Engineer: One cysteine, the only one in the target, sits on a helix inside the site we want to cover. What surrounds it?

Analyst: Mostly small and nonpolar neighbors, with polar loops at the edge. The target is a fasciclin domain-containing protein from Mucilaginibacter, and the binder is a nanobody. The interface qualities and structures discussed here are all computed, with no experiment behind them.

Engineer: Here are the starting sequences, each numbered straight along its chain rather than by an antibody scheme.

Target: MKKLLLIFLTLLFANTMFAQRIAIPTTPVTDSIKARRLSKNEMKEVDGIKMGTGWDVVENVHRAPKFTILFDALRASGLIATFKSRGPFTVFAPDNTAFEAMPNGRLDTLMKKAHQLELTCILAGHAVPGSLNIKQLAKKINSNKGAYKLTTLAGTKLTAKLDNEDVVLIDELGNEGKITTADIKQSNGLIHVITKVLLPKNNAI

Starting binder, the first parent sequence: EVQLVESGGGLVQAGESLRLSCAASGSISTNGFYGWYRQPPGKQREGVAAILLLDITTYAESVKGRFAISKANAKNTVYLQMNSLRPEDTAVYYCKVFQGSSSYWGQGTQVTVSS

In silico complex, binder last:
């Protein structure tokens, strides 16, 4: 009875000590992890778009109802890992309405596996390296005689202009996308919401 | 004017490897979009792999894990390492460079994978 009880208590104590030795401390490292989680949950809403400044571009796009098509396209193009990376990136993000304004059947075709690299080029054509806020864009436009050229992650060109104090982006086909909601901070960059999907000159990419 | 020359194609057995090269001439920046495309017999040309700015890579699902795209900036050359080749990889392989508002294609190199 006593020897069996002692062995049983020793086994319970050993298991408790083992679990305690494996447990991660809740002191300064845990407080830093908790602070990062709270930062990721600090939501900012602008024009009905809620995004957490502690989340990366992909996490925020995935959680935002207005960007379901953009998230699906990022996944289909293989660009999820790219836009989760450290950056910084400036992303000109078309919302669902912008994608739905594409010519009938165009989006469905781009989402097919056979068109994955074409979709990749189009989506990478919506991002530039660095952190470029709306004030910096306006300043660069003015410093460049009203037309500032951007080189995207796809190596394509966008032209930024002012239209009645709004920043607009001109794609390589001459189509115009207006920035409607600017300066949405991400942990790895900025999002500017645009009214159109920006296209490269040659769709046979 | 930019010219692209592919090389490294040939006839191989299933499971073997090939390395394709795309040498660019002229004033080409290695900061553009570089892609490998293929045209299987009797089918439309399809994308295989791309390397973007910041050495960002993407792959068609059918080649992911088997193919690797890379570039050598000093040589103005883009590579496609093709491992574990299958008969369905048989195609003419094309290099494409998209830079500025222009795109350039190579002439193609034949890859044939026998079972």
């Amino acid at each position: 009875m006593k020897k069996l009880l002692l062995i049983f208590l020793t086994l319970l104590f050993a298991n408790t000590m083992f679990a305690q030795r494996i447990a991660i401390p809740t002191t300064p490292v845990t407080d830093s992890i908790k602070a990062r989680r709270l930062s990721k949950n600090e939501m900012k809403e602008v024009d009905g778009i809620k995004m957490g400044t502690g989340w990366d571009v992909v996490e925020n796009v995935h959680r935002a109802p207005k960007f379901t098509i953009l998230f699906d396209a990022l996944r289909a193009s293989g660009l999820i890992a790219t836009f989760k990376s450290r950056g910084p990136f400036t992303v000109f993000a078309p919302d669902n309405t912008a994608f739905e304004a594409m010519p009938n059947g165009r989006l469905d075709t781009l989402m097919k596996k056979a068109h994955q690299l074409e979709l990749t080029c189009i989506l990478a054509g919506h991002a530039v390296p660095g952190s470029l806020n709306i004030k910096q864009l306006a300043k660069k436009i003015n410093s460049n005689k009203g037309a500032y050229k951007l080189t995207t992650l796809a190596g394509t060109k966008l032209t930024a202009k002012l239209d009645n104090e709004d920043v607009v982006l001109i794609d390589e086909l001459g189509n115009e996308g207006k920035i409607t909601t600017a300066d949405i901070k991400q942990s790895n960059g900025l999002i500017h919401v645009i009214t159109k999907v920006l296209l490269p000159k040659n769709n046979a990419i | 004017e930019v010219q692209l020359v592919e090389s490294g194609g040939g006839l191989v057995q299933a499971g073997e490897s090939l390395r394709l090269s795309c040498a660019a001439s002229g004033s080409i920046s290695t900061n553009g979009f570089y892609g490998w495309y293929r045209q299987p017999p009797g089918k439309q040309r399809e994308g295989v792999a791309a390397i973007l700015l910041l050495d960002i890579t993407t792959y068609a699902e059918s080649v992911k894990g088997r193919f690797a795209i890379s570039k050598a900036n000093a040589k103005n050359t883009v590579y496609l390492q093709m491992n574990s080749l299958r008969p369905e990889d048989t195609a003419v392989y094309y290099c494409k460079v998209f830079q500025g508002s222009s795109s350039y294609w190579g002439q193609g190199t034949q890859v044939t994978v026998s079972s």

Analyst: The cysteine is Cys121. In the starting model, binder Phe33 in CDR1 packs against it. CDR2 runs along target helix residues such as Leu117 and Thr120 and the loop at Leu153, while CDR3 reaches toward the target's C-terminal end.

Engineer: I'm planning to introduce I56F in CDR2. Ile56 packs on target Thr82 and Leu153. What happens to binding?

Analyst: Binding is predicted to increase, by a large margin. Phe56 keeps Thr82 and trades Leu153 for Phe89 on a neighboring strand. The likely reason is that a larger, aromatic side chain suits the nonpolar surface near Phe89. I56F is carried forward in the parent sequence.

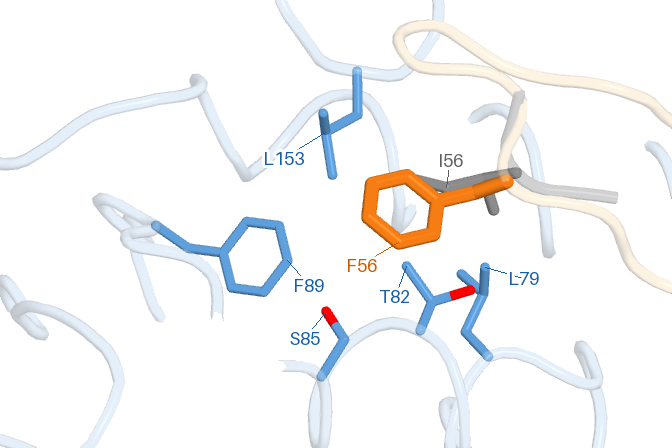
Close-up of I56F, with the old side chain in gray, the new one in orange and target residues Leu79, Thr82, Ser85, Phe89 and Leu153 in blue. In every panel, a dashed line is a polar contact in that particular model; the text goes by what most predictions agree on, which may be fewer bonds.

Engineer: The next candidate pairs L52V in CDR2 with S102N in CDR3. Leu52 packs on target Ala124, and Ser102 only grazes Asn202. Does the pair weaken the interaction between the binder and the target?

Analyst: Yes, the modelled interaction weakens severely. The prediction no longer settles on a trustworthy placement, so there are no new contacts to read. Valine is shorter than leucine and may fill the space by Ala124 less well, but the two mutations came together and neither can be blamed alone. The parent sequence stays.

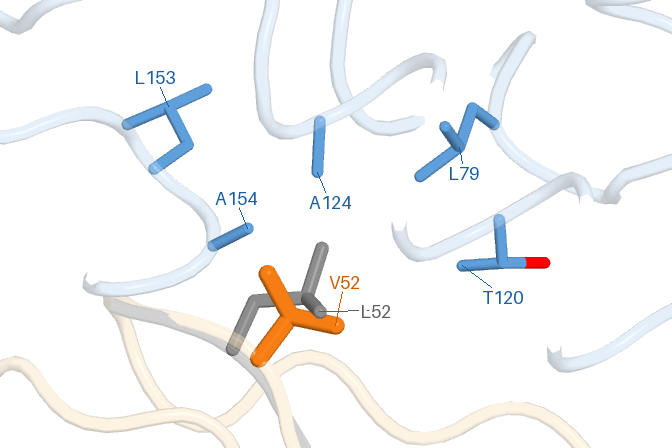
Close-up of L52V, with target residues Leu79, Thr120, Ala124, Leu153 and Ala154.

Engineer: Now Y59W in CDR2 with S101G in CDR3. Tyr59 makes a backbone hydrogen bond to target Gln116. Ser101 packs on Lys201 and makes a backbone hydrogen bond to Asn202. I was wondering whether you might tell me if this double change makes a weaker binder of the target.

Analyst: Yes, a weaker binder is predicted, so the parent sequence stays. Trp59 keeps the backbone bond to Gln116, while Gly101 loses its own to Asn202 and has only marginal contact there. Phe98 picks up Cys121 and Pro200, evidently without making up the difference. Tryptophan's extra bulk may be a burden, but this pair cannot separate that from the change at 101.

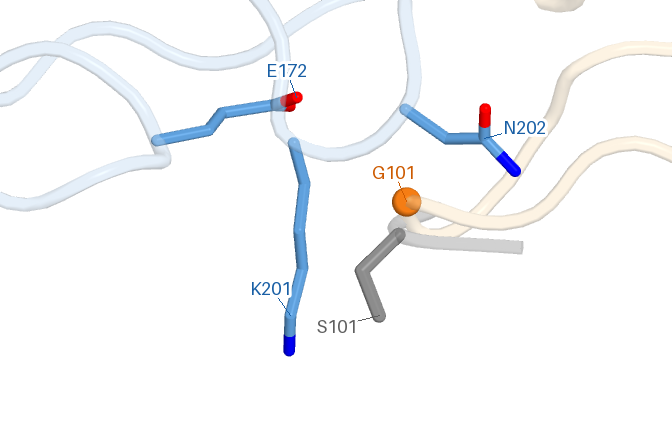
Close-up of S101G, with target residues Glu172, Lys201 and Asn202.

Engineer: Staying in CDR3, take S101F with S103H. Ser101 has the Lys201 and Asn202 contacts just described, and Ser103 packs on Asn202. If this variant were made, would it lose grip on the target?

Analyst: Yes, its grip is expected to loosen greatly, and the parent sequence is kept. Phe101 turns to Lys157 and Glu172. His103 still packs on Asn202, adds Asn203, and its side chain hydrogen-bonds to the backbone of Lys201. Elsewhere, Phe33 loses Thr120 and Phe98 loses Asn202. A greasy ring against charged residues is a plausible poor match, though the histidine may share the blame.

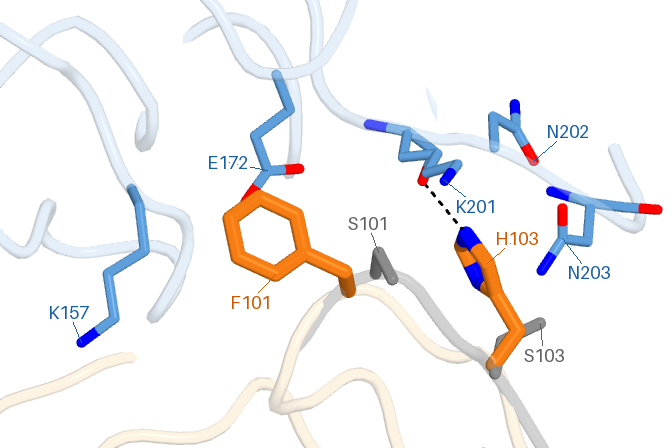
Close-up of S101F and S103H, with target residues Lys157, Glu172, Lys201, Asn202 and Asn203.

Engineer: I'm planning to introduce F98W, also in CDR3. Phe98 packs on target Asn202 in the parent sequence. What happens to binding?

Analyst: Binding is predicted to stay put, so F98W is not carried forward. Trp98 replaces the packing with a side-chain hydrogen bond to the backbone of Asn202. Both residues are large and aromatic, which probably explains why the swap is tolerated.

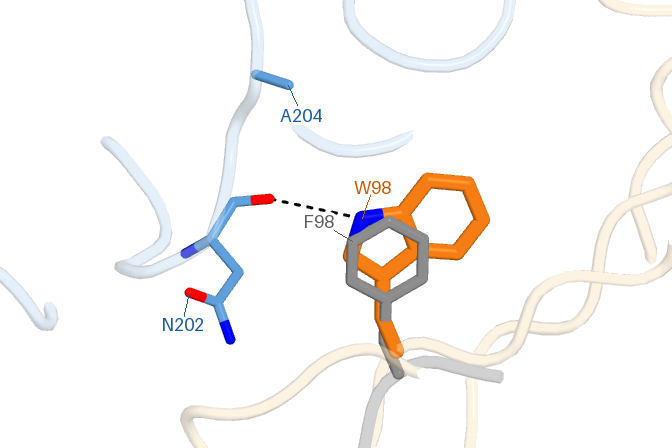
Close-up of F98W, with target residues Asn202 and Ala204.

Engineer: Next, two arginines: T57R in CDR2 and S103R in CDR3. Thr57 lies only loosely near target Gly78 and Thr82, while Ser103 packs on Asn202. Does the pair weaken the interaction?

Analyst: Yes, it is predicted to weaken the interaction, and the parent sequence stays. Arg103 forms a salt bridge with Glu172 and a side-chain hydrogen bond to the backbone of Lys201, but Arg57 finds no lasting partner. Phe33 loses Thr120 and Cys121, and Thr58 loses a hydrogen bond to Gly78. The new charge pairing apparently does not repay those losses, though the two arginines cannot be judged separately.

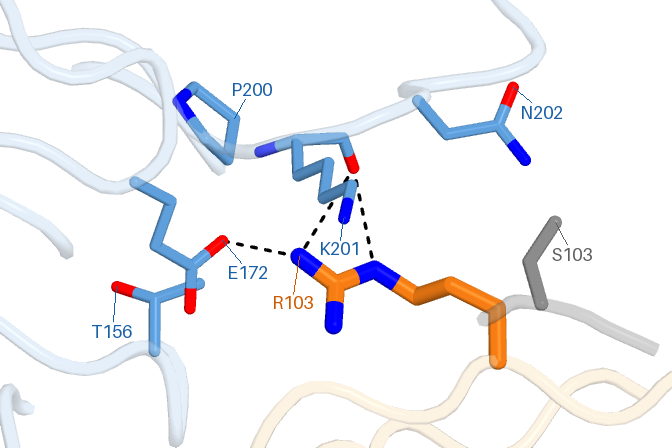
Close-up of S103R, with target residues Thr156, Glu172, Pro200, Lys201 and Asn202.

Engineer: Let me take S101G by itself. Ser101 packs on Lys201 and makes its backbone bond to Asn202. I was wondering whether you might tell me if that makes this binder a weaker binder of the target.

Analyst: Not weaker, just equivalent, according to the prediction. Gly101 gives up the packing on Lys201 but keeps the backbone bond to Asn202, which needs no side chain. Since S101G alone is neutral, the earlier loss with Y59W points toward the tryptophan, or toward the two acting together. The parent sequence is unchanged.

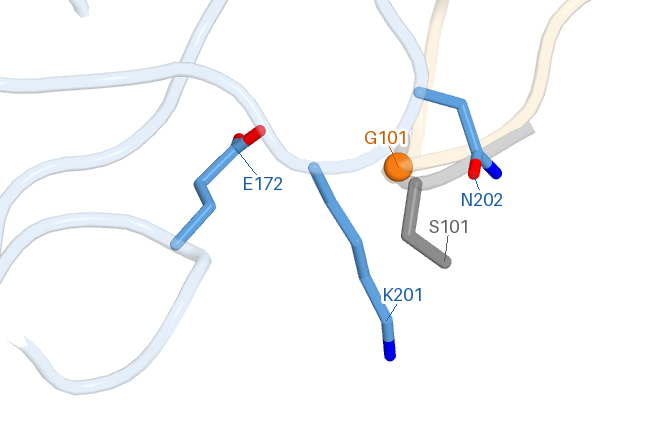
Close-up of S101G on its own, with target residues Glu172, Lys201 and Asn202.

Engineer: In CDR2, Leu54 packs on target Pro129. If the L54W variant were made, would it lose grip on the target?

Analyst: Yes, its grip is predicted to loosen, so Leu54 remains. Trp54 holds Pro129 and adds Leu153, and Tyr37 gains a hydrogen bond to Glu118. But Thr58 loses its hydrogen bonds to the backbone of Ser77 and Gly78, and its packing on Thr120. The larger side chain may gain surface locally at the expense of its neighbor's fit.

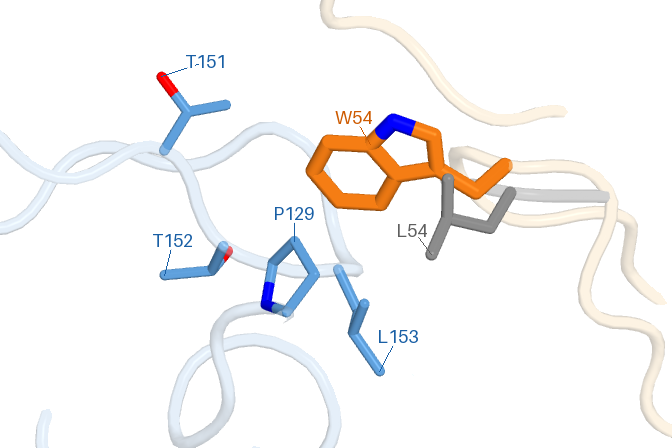
Close-up of L54W, with target residues Pro129, Thr151, Thr152 and Leu153.

Engineer: I'm planning to introduce S101W. The serine has the same Lys201 packing and Asn202 backbone bond as before. What happens to binding?

Analyst: Binding is predicted to decrease, and the parent sequence stays. Trp101 packs on Glu172 and Lys201 but loses the backbone bond to Asn202. As with phenylalanine here, a bulky aromatic beside charged residues looks like a poor match, and this time no second mutation clouds the reading.

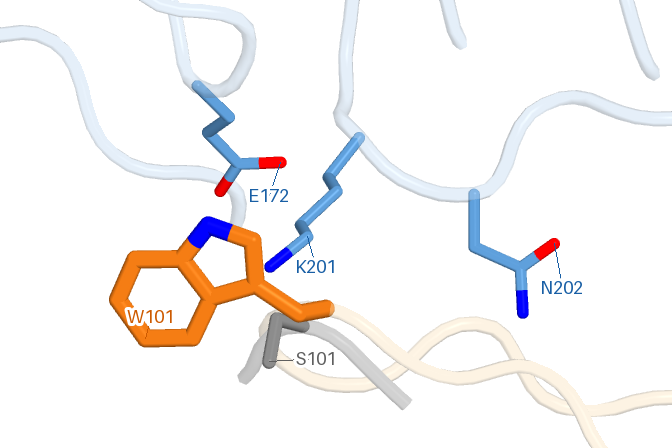
Close-up of S101W, with target residues Glu172, Lys201 and Asn202.

Engineer: Back to Leu52, which packs on target Ala124. Does L52N weaken the interaction between the binder and the target?

Analyst: Yes, the predicted loss is large, and Leu52 is retained. Again the model finds no placement it can trust. Asparagine is polar where leucine meets a nonpolar alanine, which probably costs a good deal. This candidate isolates the position: changing Leu52 alone is enough to undo the modelled interface.

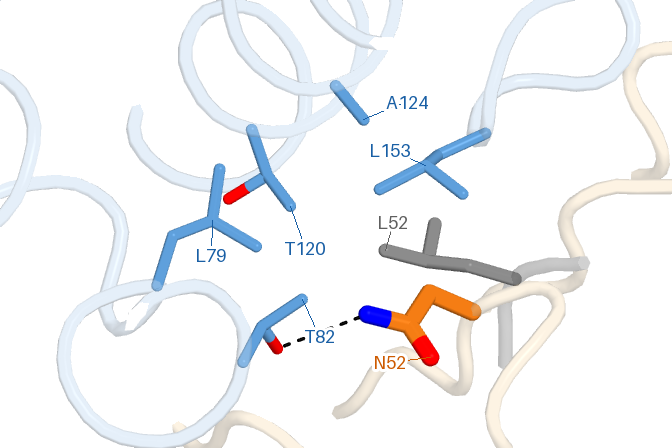
Close-up of L52N, with target residues Leu79, Thr82, Thr120, Ala124 and Leu153.

Engineer: Now A50V with Y59F, both in CDR2. Ala50 packs on target Leu117, and Tyr59 makes its backbone bond to Gln116. I was wondering whether you might tell me if this pair makes a weaker binder of the target.

Analyst: Yes, a much weaker binder is predicted, and neither mutation is kept. Yet Val50 still packs on Leu117, and Phe59 keeps the backbone bond. The losses lie elsewhere: Phe33 from Thr120, Thr58 from the backbone of Ser77, and Phe98 from Asn202. The contacts at the two mutated positions do not explain so large a drop, and the pair leaves the cause unassigned.

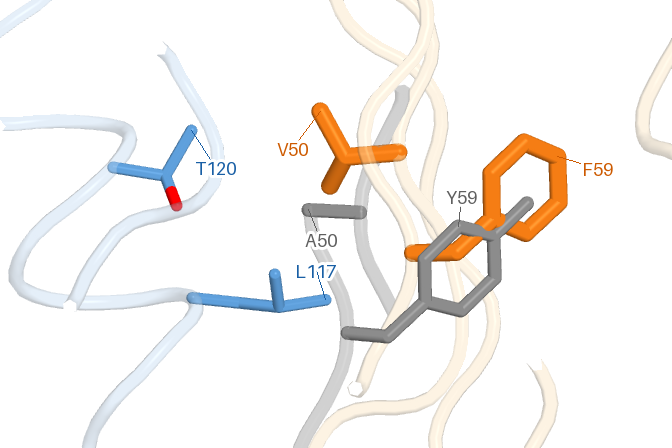
Close-up of A50V and Y59F, with target residues Leu117 and Thr120.

Engineer: Consider F56L with S102Y. Phe56 packs on target Thr82 and Phe89, and Ser102 barely reaches Asn202. If this variant were made, would it lose grip on the target?

Analyst: Yes, its grip is predicted to loosen greatly, leaving the parent sequence in place. Leu56 keeps Thr82 but loses Phe89, and Tyr102 finds no stable contact. Phe98 gains Cys121 and Ser103 gains a hydrogen bond to Asn202, while Thr58 loses Gly78 and Ser101 loses its backbone bond. Losing the aromatic ring at 56 may contribute, but Tyr102 is not excluded.

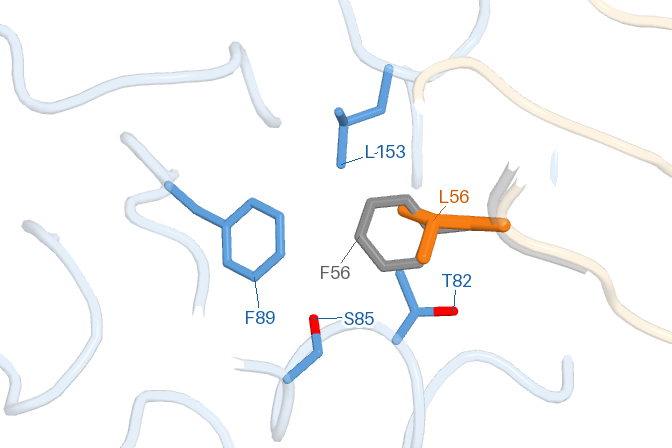
Close-up of F56L, with target residues Thr82, Ser85, Phe89 and Leu153.

Engineer: I'm planning to introduce L52K and T58L together. Leu52 packs on target Ala124. Thr58 packs on Gly78 and Thr120, and its side chain hydrogen-bonds to the backbone of Ser77 and Gly78. What happens to binding?

Analyst: Binding is predicted to decrease sharply, with no reliable placement left to inspect. The parent sequence stays. Lysine puts a charge where a nonpolar side chain sat, and leucine cannot make threonine's side-chain hydrogen bonds. Either could be damaging, and this pair does not divide the loss.

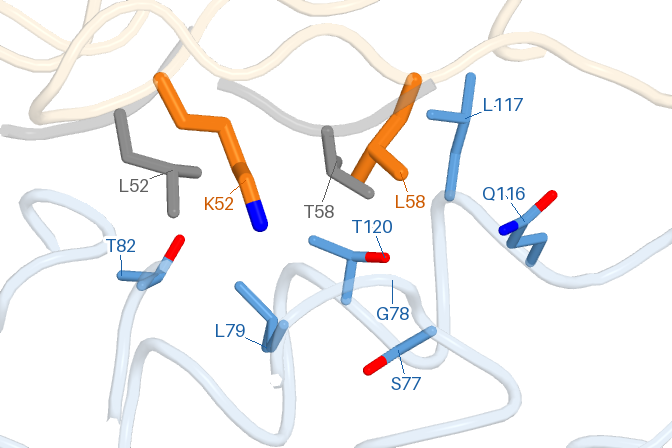
Close-up of T58L and L52K, with target residues Ser77, Gly78, Leu79, Thr82, Gln116, Leu117 and Thr120.

Engineer: Now F33M in CDR1 with F98W in CDR3. Phe33 packs on target Leu117, Thr120, Cys121 and Ala154, and Phe98 on Asn202. Does the pair weaken the interaction?

Analyst: No, the interaction is predicted to tighten, a plain improvement. Met33 keeps Thr120, Cys121 and Ala154 but drops Leu117. Trp98 now packs on Cys121, and Tyr37 gains a hydrogen bond to Glu118, although Ser101 loses its backbone bond to Asn202. F98W alone was neutral, so the gain seems to need F33M, alone or in partnership. Methionine's slimmer side chain may leave more room for the tryptophan. Both mutations join I56F in the parent sequence.

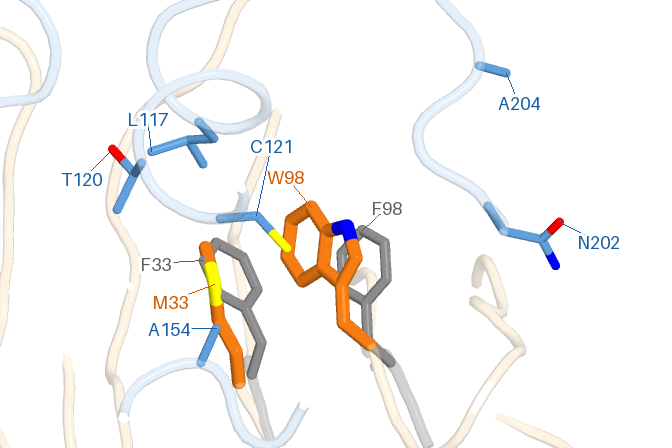
Close-up of F33M and F98W, with target residues Leu117, Thr120, Cys121, Ala154, Asn202 and Ala204.

Engineer: On that new parent sequence, try T58K with S102T. Thr58 has its Ser77 and Gly78 backbone bonds, a hydrogen bond to Gln116, and packing on Gly78 and Thr120. Ser102 only brushes Asn202. I was wondering whether you might tell me if this makes a weaker binder of the target.

Analyst: Yes, a far weaker binder is predicted, and the parent sequence stands. Lys58 keeps the Gln116 bond and packs on Gln116, Leu117 and Thr120, but loses the bonds to Ser77 and Gly78. Thr102 gains a backbone bond to Asn202. Nearby, Ala50 loses Leu117 and Tyr59 loses its bond to Gln116. A long, charged side chain may disturb this close-packed strip, though the pair leaves some doubt.

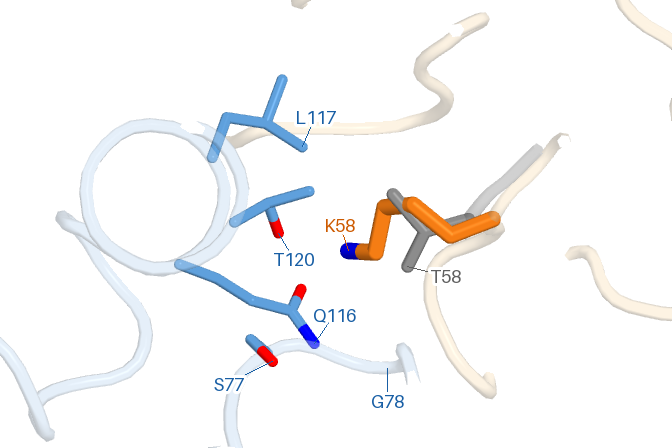
Close-up of T58K, with target residues Ser77, Gly78, Gln116, Leu117 and Thr120.

Engineer: What about F56H with S103A? Phe56 packs on target Thr82 and Phe89, and Ser103 now makes only slight contact with Asn202. If the variant were made, would it lose grip on the target?

Analyst: No, its grip is predicted to stay the same, so the parent sequence is not replaced. His56 keeps Thr82 but loses Phe89, Ala103 packs on Asn202, and Leu53 loses Gly155. Histidine is still aromatic, which may be why it is tolerated, although the alanine could be offsetting a small cost.

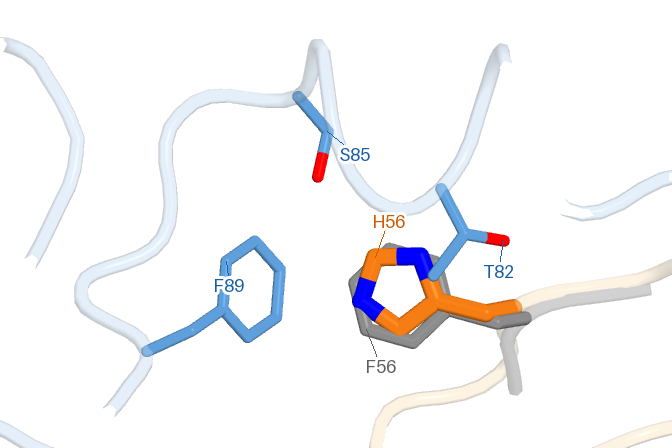
Close-up of F56H, with target residues Thr82, Ser85 and Phe89.

Engineer: I'm planning to introduce T30S in CDR1 and G100S in CDR3. Thr30 has no lasting target contact, and Gly100 only skirts Gly155 and Glu172. What happens to binding?

Analyst: Binding is predicted to stay put, and neither mutation is adopted. Ser30 still touches nothing steadily, and Ser100 has the same marginal contacts as the glycine. Small changes at positions that contribute little would be expected to matter little.

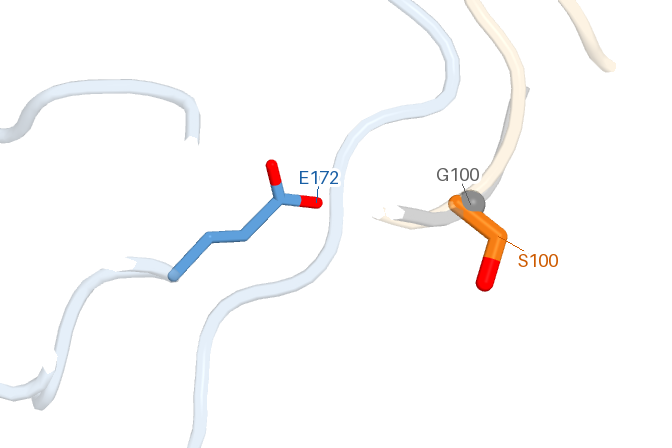
Close-up of G100S, with target residue Glu172.

Engineer: Which sequence stands as the overall best?

Analyst: The one carrying F33M, I56F and F98W, predicted to be far better than the start.

Final binder: EVQLVESGGGLVQAGESLRLSCAASGSISTNGMYGWYRQPPGKQREGVAAILLLDFTTYAESVKGRFAISKANAKNTVYLQMNSLRPEDTAVYYCKVWQGSSSYWGQGTQVTVSS

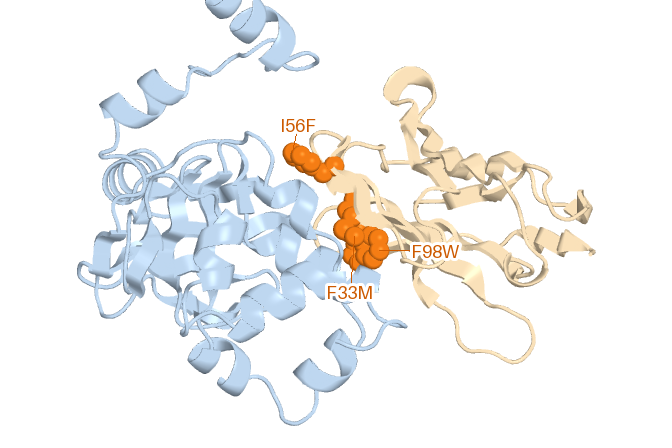
The whole final complex, with the target in pale blue, the binder in pale orange and the side chains that differ from the start as orange spheres.

Engineer: So what does this target want from a binder?

Analyst: The predictions favor a nonpolar CDR2 core. Leu52 against Ala124 is the clearest requirement: asparagine alone ruins the modelled interface, and the valine and lysine pairs fail too. Leu54 suits Pro129 better than tryptophan does. At 56, an aromatic side chain near Thr82 and Phe89 looks best; phenylalanine clearly beats isoleucine, while the histidine and leucine results carry the doubt of paired changes.

Engineer: And around that core?

Analyst: Keep Thr58, small and able to hydrogen-bond to Ser77, Gly78 and Gln116; both pairs that replace it fare far worse, though neither isolates it. Ala50 and Tyr59 are also safer left alone, with the same caution. Near Cys121, Met33 with Trp98 is the favored combination, but F33M has not been judged alone.

Engineer: What about the polar edge?

Analyst: Keep position 101 small beside Lys201 and Glu172: serine and glycine are equivalent there, while tryptophan is worse. At 103, the arginine pair shows that a new salt bridge to Glu172 does not guarantee a better interface. Above all, avoid polar or charged replacements at Leu52, and avoid adding bulk that gains one contact while disturbing its neighbors.